Engineer: The target is a metallo-beta-lactamase domain-containing protein from Phocaeicola vulgatus: MHAILNTFKSGVGDCVFMRLIKDDATFSIMIDCGKYTPEINLFIKEKLHKHIDLLIVTHIDDDHINGVCEMLIAMPEITIGKIFYNCYQLLSGEGAF

The starting antibody Fv is: VH: QVQLQESGPGLVKPSETLSLTCTVSGFSVRGNLWSWIRQPPGKGLEWIGYIYNPDLQNFHSPLKSRVTISVDTSKNQFSLKLSSVTAADTAVYYCAKPPFVFVRGRVNPASIIYWGQGTLVTVSS VL: DIQMTQSPSSLSASVGDRVTITCRASENIYDFLAWYQQKQGKAPKLLLYAASNLADGVPSRFSGSGSGTDYTLTISSLQPEDFATYFCQHSYSNTWTFGQGTKLEIK

Here is the predicted structure of the unmutated complex.
Amino acid sequence: MHAILNTFKSGVGDCVFMRLIKDDATFSIMIDCGKYTPEINLFIKEKLHKHIDLLIVTHIDDDHINGVCEMLIAMPEITIGKIFYNCYQLLSGEGAF
Amino acid sequence: QVQLQESGPGLVKPSETLSLTCTVSGFSVRGNLWSWIRQPPGKGLEWIGYIYNPDLQNFHSPLKSRVTISVDTSKNQFSLKLSSVTAADTAVYYCAKPPFVFVRGRVNPASIIYWGQGTLVTVSS
Amino acid sequence: DIQMTQSPSSLSASVGDRVTITCRASENIYDFLAWYQQKQGKAPKLLLYAASNLADGVPSRFSGSGSGTDYTLTISSLQPEDFATYFCQHSYSNTWTFGQGTKLEIK
């Protein structure tokens, strides 16, 4: 198993992605995003195939969450396995932000 | 507790610009998704548009050329301008706040939980 | 824009009846569908989101079902306070449209 870390400069705060790779299987993690850019959009489409296994939002301030909100508006078709929001797991149908 | 309140002139002359403001309490207008909806008397609901920021906004296609939605963070308000109005634009106008909700592996941004009380705007000479 | 068609446009029913209202989207909306209740002179109130999830404070006699393009709101036993107009709305794409509404009246 190996990991690939991608950090995208997003102005106010970085967007951090990690892919855990074992054989042909990939587990994708996104941690915060200050600004959603065309470069990040392309990365999600081509490398993550519009799926994130684990989305982590560590804080609710703009330099951590703004790019996540922008992604969700710009790519409504994206699928997400689990969400940790402000250090708590967000369950399906139980959380709004 | 979140509150949305529409304000603006209740009467607008044909060909002029309809202008409304939504004053928000309980949330910051920055970093949130905002929408305008209208309802002509005795008719159904019509979505006008949404804004998150200037780069992420959209409008109902028939209205798109006449609609501007903007955000004023200093006053914690967002606004609607509809140009070149006719009698067909007479309606109750609502401002609205849809949160993001996580359901079955997707995030749904448009379940409108918070509505203003609505304000009637009449277009008449 | 994705078109939303509600059926029927109006419906008469008695207290205690089971009522269904349908909503059809012009393309797949992947459960990005909400139902609203509106009483005369009032703002709409959210009943259901994501096709089948009950909003806070909404009685359990309201339920939603469906997928793809076809969705249904069911009221299992009508109460006097349920006489109102009902709207569906999609939010899948970058546009959000309402159905034309269904008026539910006392028989």

Where do they meet?

Analyst: Every structure and outcome here is computed, so none reflects a measured affinity. Numbering is sequential along each chain; H: and L: mark the heavy and light chains, and target residues have no prefix.

CDR-H2 lies against the helix carrying Asn66, Cys69, Glu70 and Ile73. CDR-H3 reaches Leu72, Ile80, Ile83 and Phe97, while H:Arg30 in CDR-H1 forms a salt bridge with Asp62.

Engineer: True or false: the variant with H:p.Asn53Tyr, H:p.Arg106Phe and L:p.Tyr49Arg binds about as well as the start.

Analyst: False; predicted binding is far worse. H:Asn53 originally hydrogen-bonds to Glu70, H:Arg106 grazes the Pro76 to Thr79 loop, and L:Tyr49 has no stable contact. The variant cannot be placed reliably, so the cause is unclear.

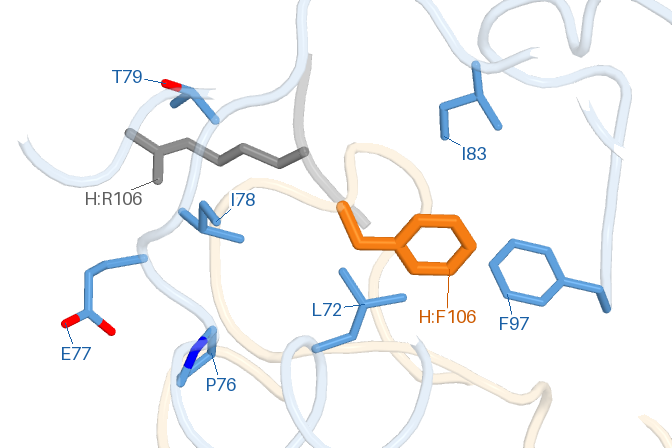
H:p.Arg106Phe overlaid on the earlier pose near Pro76 to Thr79, with the old side chain gray, the new orange and target residues blue. The close-ups each come from a single predicted structure, whose polar contacts are dashed; the text counts only contacts that most of the models share.

Engineer: Would dropping H:p.Pro99Glu with L:p.Tyr49Thr mean missing a better binder?

Analyst: Yes, predicted binding improves, making this the parent sequence. In CDR-H3, H:99 trades packing on Ala96 for a light touch on Phe97. Framework position L:49 still has no stable contact, but L:Phe32 gains packing on Pro76. The benefit may be indirect, and neither mutation is isolated.

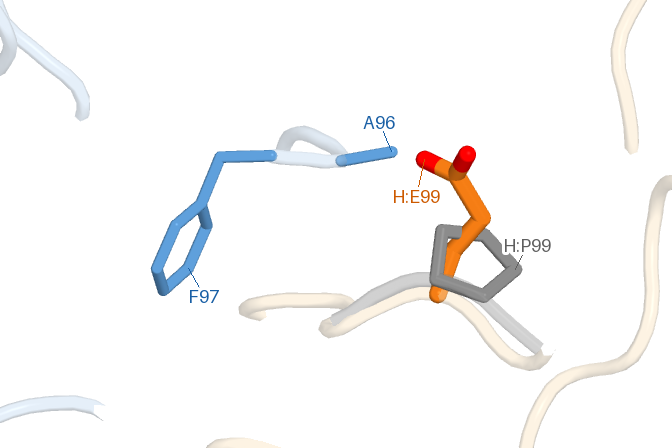
H:p.Pro99Glu beside Ala96 and Phe97.

Engineer: Does H:p.Arg30Ser with H:p.Leu56Tyr improve or worsen binding?

Analyst: Neither, by prediction, so the parent stays. The Asp62 salt bridge goes, while tyrosine covers Glu70 and Ile73 as leucine does. That bridge may be dispensable.

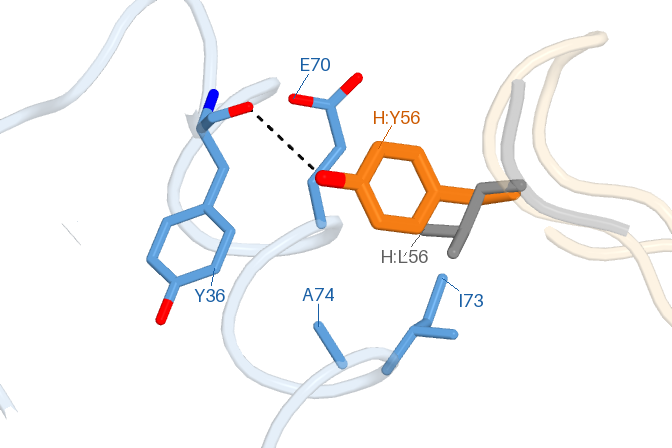
H:p.Leu56Tyr near Tyr36, Glu70 and Ile73.

Engineer: Does H:p.Val107Gln tend to improve or spoil binding?

Analyst: It spoils predicted binding badly. Valine packs against Leu72 and Phe97; glutamine only skims Pro76 to Thr79. The pose shifts, H:Phe100 loses its Cys69 packing and backbone bond to Phe97, and H:Phe102 leaves Ser92. A polar amide probably suits this hydrophobic patch poorly.

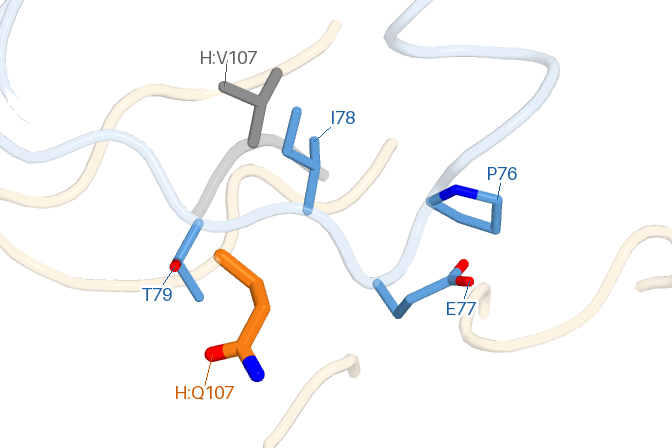
H:p.Val107Gln near Pro76 to Thr79, with the old binder overlaid on the new pose.

Engineer: True or false: H:p.Asn53Leu binds about like the parent.

Analyst: False; it is predicted to bind worse. Leucine cannot make asparagine's hydrogen bond to Glu70 and merely brushes Asn66. H:Arg106 also loses its bond to the Glu77 backbone. A greasy side chain seems ill suited to this polar edge.

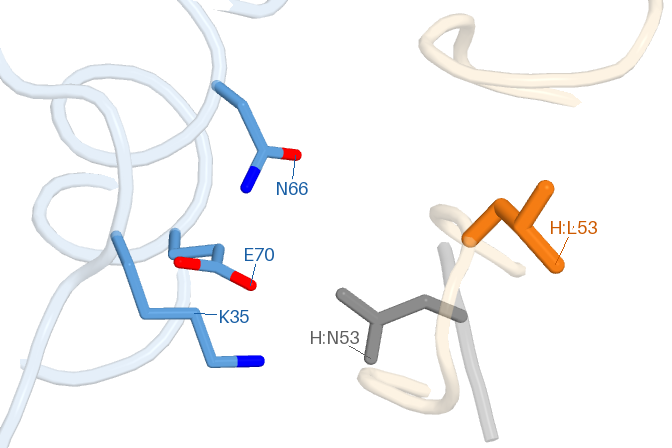
H:p.Asn53Leu near Lys35, Asn66 and Glu70.

Engineer: I'm tempted to drop H:p.Tyr52Leu with H:p.Ala110Gly. Would I miss a better binder?

Analyst: No, modelled binding is about the same. Leucine loses the Asn66 hydrogen bond but still covers Cys69, Glu70 and Ile73, suggesting that packing matters more. H:110 has no lasting contact either way. Elsewhere, contacts form with Glu94 and Ala96 and lapse at Pro76, Glu77 and Thr79.

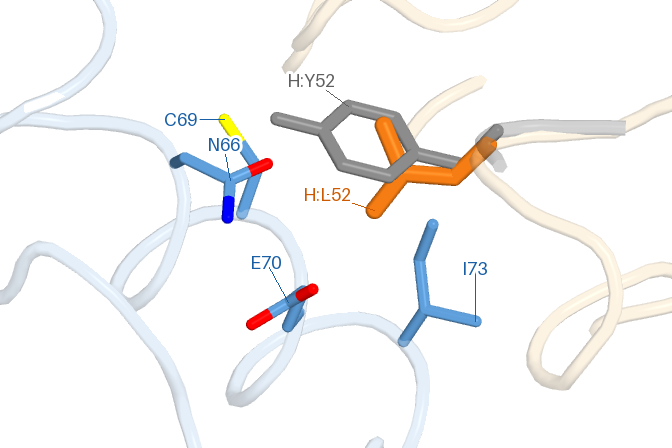
H:p.Tyr52Leu beside Asn66, Cys69, Glu70 and Ile73.

Engineer: Do H:p.Leu56Tyr, H:p.Phe102Arg and H:p.Gly105Asn together improve or worsen binding?

Analyst: They improve predicted binding, and all three carry forward. H:Tyr56 keeps the helix contacts, adds Tyr36 and Ala74, and hydrogen-bonds to the Tyr36 backbone. H:102 retains Ile83 but exchanges its other packing and a Gly95 backbone bond for hydrogen bonds to the Ile80 and Gly81 backbone, whose carbonyls suit arginine's donors. H:105 keeps its backbone bond to Ile80 and adds packing on Thr79. These joint gains apparently outweigh some lost contacts with Phe97 and Pro76.

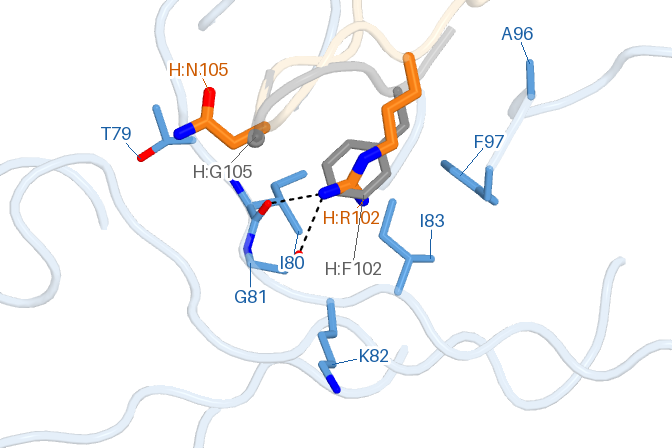
H:p.Phe102Arg and H:p.Gly105Asn beside Thr79 to Ile83.

Engineer: Tell me whether H:p.Tyr52Thr tends to help or spoil binding.

Analyst: It spoils computed binding severely. Tyrosine's Asn66 bond and helix packing give way to glancing contacts, and H:Arg102 loses Ile83. Since leucine is tolerated, threonine is probably too short to cover the helix.

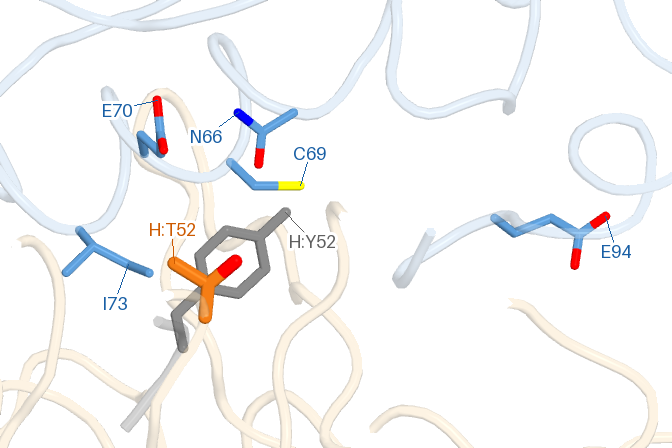
H:p.Tyr52Thr near Asn66, Cys69, Glu70 and Ile73.

Engineer: Claim: H:p.Phe27Leu, H:p.Arg30Leu and H:p.Tyr56Thr together leave binding about equal.

Analyst: True, as predicted. H:27 has no stable contact, and the Asp62 bridge disappears. Threonine loses Tyr36 and Ala74 but holds Glu70 and Ile73. H:Asn53 takes over the Asn66 bond from H:Tyr52 and H:Pro109 meets Ile73, which may compensate.

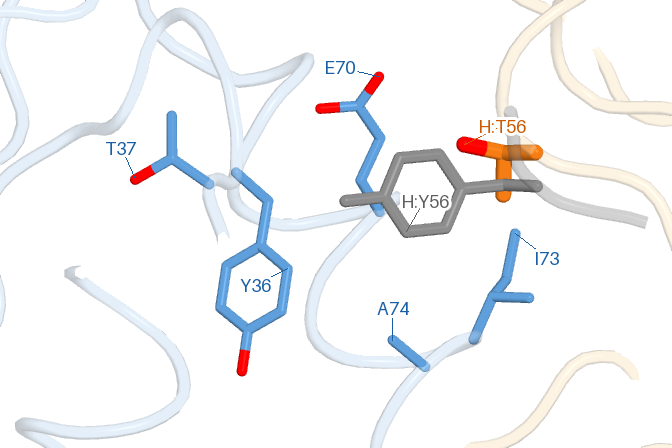
H:p.Tyr56Thr near Tyr36, Glu70 and Ile73.

Engineer: Would skipping H:p.Phe100Tyr cost me a better binder?

Analyst: No, expected binding is similar. The ring stays against Cys69 and Leu72, gaining a hydrogen bond to the Cys69 backbone while losing Ile73, apparently an even trade.

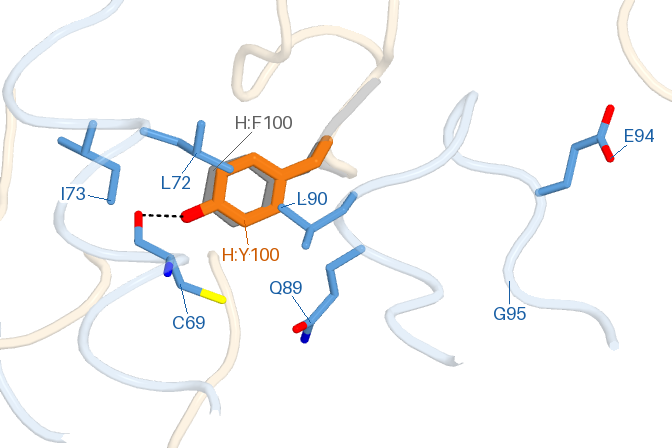
H:p.Phe100Tyr beside Cys69, Leu72 and Ile73.

Engineer: Is binding better or worse with H:p.Tyr56Glu?

Analyst: Far worse, by prediction. Tyrosine spans Tyr36 and the helix, whereas the variant has no dependable pose. Repulsion from Glu70 is plausible, given that uncharged threonine is tolerated.

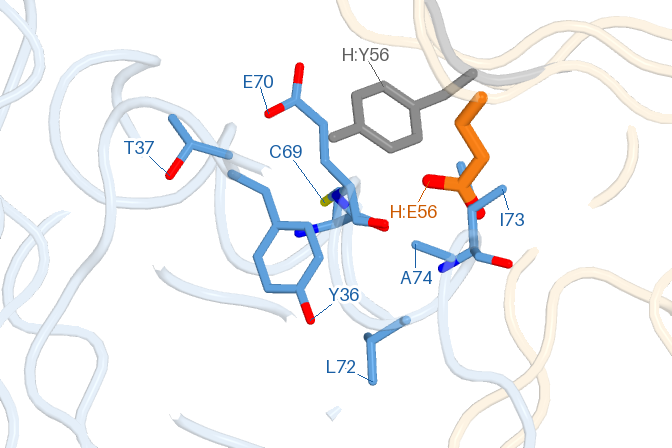
H:p.Tyr56Glu overlaid on the earlier pose near Tyr36, Glu70 and Ile73.

Engineer: Do H:p.Phe27Gln, H:p.Phe100Asn and H:p.Arg102Thr tend to improve or spoil binding?

Analyst: They greatly weaken predicted binding, leaving the pose uncertain. H:Phe27 has no stable contact to lose, but H:Phe100 covers Cys69, Leu72 and Ile73, and H:Arg102 bonds to Ile80 and Gly81. Small polar replacements probably cannot fill those roles, though this round cannot apportion blame.

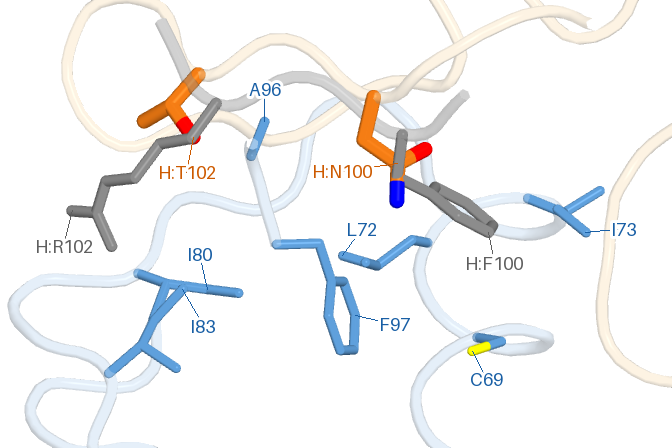
H:p.Phe100Asn and H:p.Arg102Thr with Cys69, Leu72, Ile80 and Ile83.

Engineer: True or false: combining H:p.Asn32Arg, H:p.Asn53Ser and H:p.Arg102Phe roughly matches the parent.

Analyst: True of predicted binding. H:32 now grazes Asp62, and H:53 loses its Glu70 bond. H:Phe102 trades the Ile80 and Gly81 bonds for packing along Leu90 to Ser92 and backbone bonds with Gly93 and Glu94. That may offset the losses, which include the H:Asp55 salt bridge to Lys35 and the H:Tyr56 bond to Tyr36.

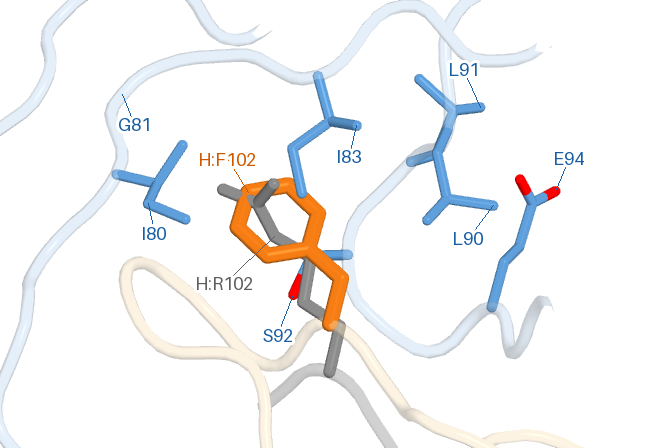
H:p.Arg102Phe near Ile83 and Leu90 to Ser92.

Engineer: If I drop the variant with H:p.Phe27Tyr, H:p.Tyr56His and L:p.Asn94Tyr, do I miss an improvement?

Analyst: No, computed binding is much the same. H:27 remains uninvolved. Histidine keeps Glu70 and Ile73 but loses Tyr36 and Ala74, and the Lys35 bridge goes. In possible compensation, L:94 moves from faint contact to packing on Pro76 and bonding to the Ala74 backbone.

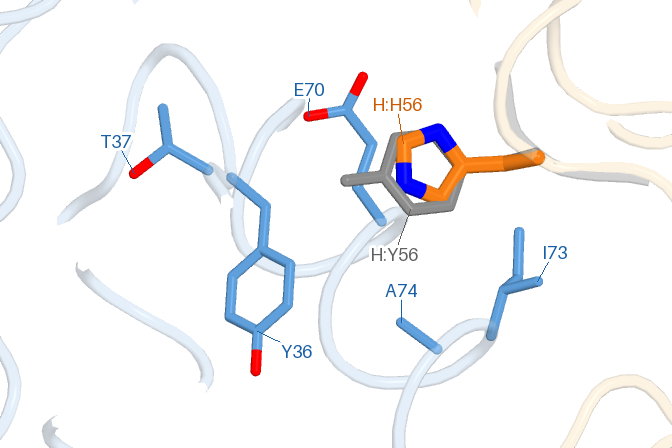
H:p.Tyr56His near Tyr36, Glu70 and Ile73.

Engineer: Can you tell me whether L:p.Ser93Gly improves or worsens binding?

Analyst: It improves predicted binding and joins the parent sequence. This CDR-L3 position only brushes Pro76 before and after, but H:Val107 regains Phe97 and H:Asn108 gains a hydrogen bond to the Pro76 backbone. Glycine's small size or flexibility may let CDR-H3 settle more closely.

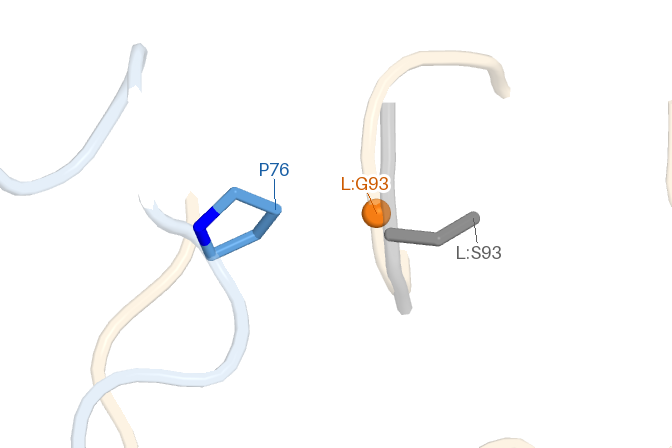
L:p.Ser93Gly beside Pro76.

Engineer: Does H:p.Asn58Val with H:p.Phe100Tyr tend to help or harm?

Analyst: It seems to do neither to modelled binding. H:58 skims Ile73 either way. H:Tyr100 preserves the ring's packing and adds bonds to the Cys69 and Phe97 backbones. L:Asn94 gains contacts, while H:Arg106 and H:Asn108 lose packing on Thr79 and Pro76, perhaps cancelling the gains.

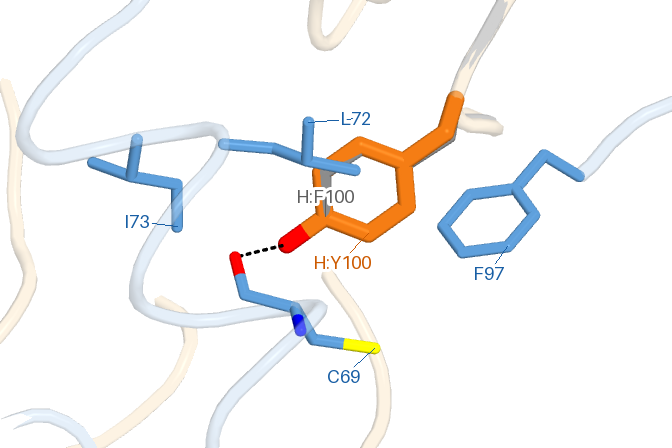
H:p.Phe100Tyr among Cys69, Leu72, Ile73 and Phe97.

Engineer: Claim: the variant with H:p.Arg30Ser, H:p.Tyr52Leu and H:p.Val103Ala binds about as well as the parent.

Analyst: True, according to the predictions. The Asp62 bridge and Asn66 bond go, leucine maintains the helix packing, and H:103 has no lasting contact in either form. Both polar contacts again look optional.

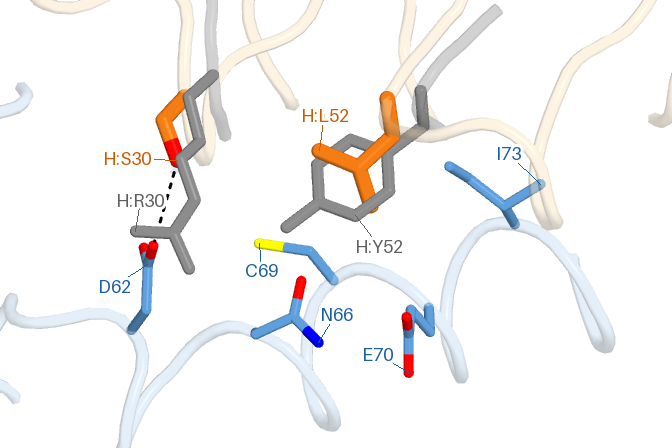
H:p.Tyr52Leu and H:p.Arg30Ser near Asp62, Asn66 and Ile73.

Engineer: Do H:p.Tyr56Leu, H:p.Arg102Phe and H:p.Asn105Gly improve or worsen binding?

Analyst: They worsen predicted binding greatly. This round restores three starting residues: H:56 loses Tyr36, H:102 its bonds to Ile80 and Gly81, and H:105 its Thr79 packing. The Lys35 bridge and the H:Asn108 contacts with Pro76 also vanish. Phenylalanine's broader packing, including Leu91 to Glu94, apparently cannot make up for that.

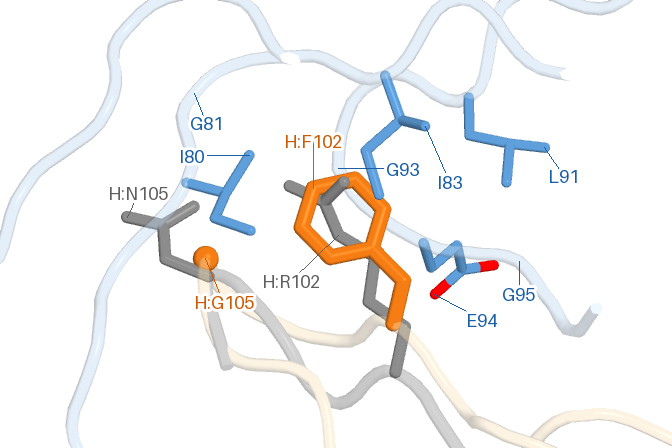
H:p.Arg102Phe and H:p.Asn105Gly near Ile80, Gly81, Ile83 and Leu91.

Engineer: Which design is best overall?

Analyst: The one carrying H:p.Leu56Tyr, H:p.Pro99Glu, H:p.Phe102Arg, H:p.Gly105Asn, L:p.Tyr49Thr and L:p.Ser93Gly. It has a confidently modelled interface and is predicted to bind far better than the start: VH: QVQLQESGPGLVKPSETLSLTCTVSGFSVRGNLWSWIRQPPGKGLEWIGYIYNPDYQNFHSPLKSRVTISVDTSKNQFSLKLSSVTAADTAVYYCAKPEFVRVRNRVNPASIIYWGQGTLVTVSS VL: DIQMTQSPSSLSASVGDRVTITCRASENIYDFLAWYQQKQGKAPKLLLTAASNLADGVPSRFSGSGSGTDYTLTISSLQPEDFATYFCQHSYGNTWTFGQGTKLEIK

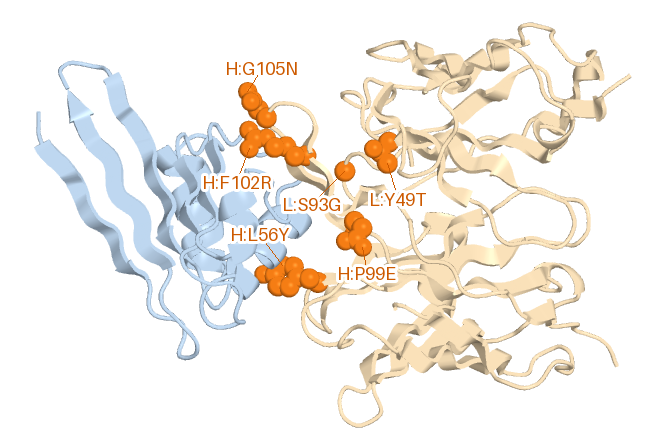
The final complex, with the target pale blue, the binder pale orange and side chains that differ from the start as orange spheres.

Engineer: What does this target want from a binder?

Analyst: The predictions favor hydrophobic cover over Cys69, Leu72, Ile73 and Phe97: tyrosine or leucine at H:52, an aromatic ring at H:100 and valine at H:107. Beside Glu70, they favor a small polar residue at H:53 and an uncharged one at H:56. H:Tyr56, H:Arg102 and H:Asn105 are favored as a set, reaching the backbone at Tyr36, Ile80 and Gly81, and glycine at L:93 appears to help indirectly.

The Asp62 salt bridge looks expendable, and extra hydrogen bonds do not guarantee a gain. The predictions argue against threonine at H:52, leucine at H:53, glutamate at H:56 and glutamine at H:107 and, less conclusively, small polar residues at H:100 and H:102 together.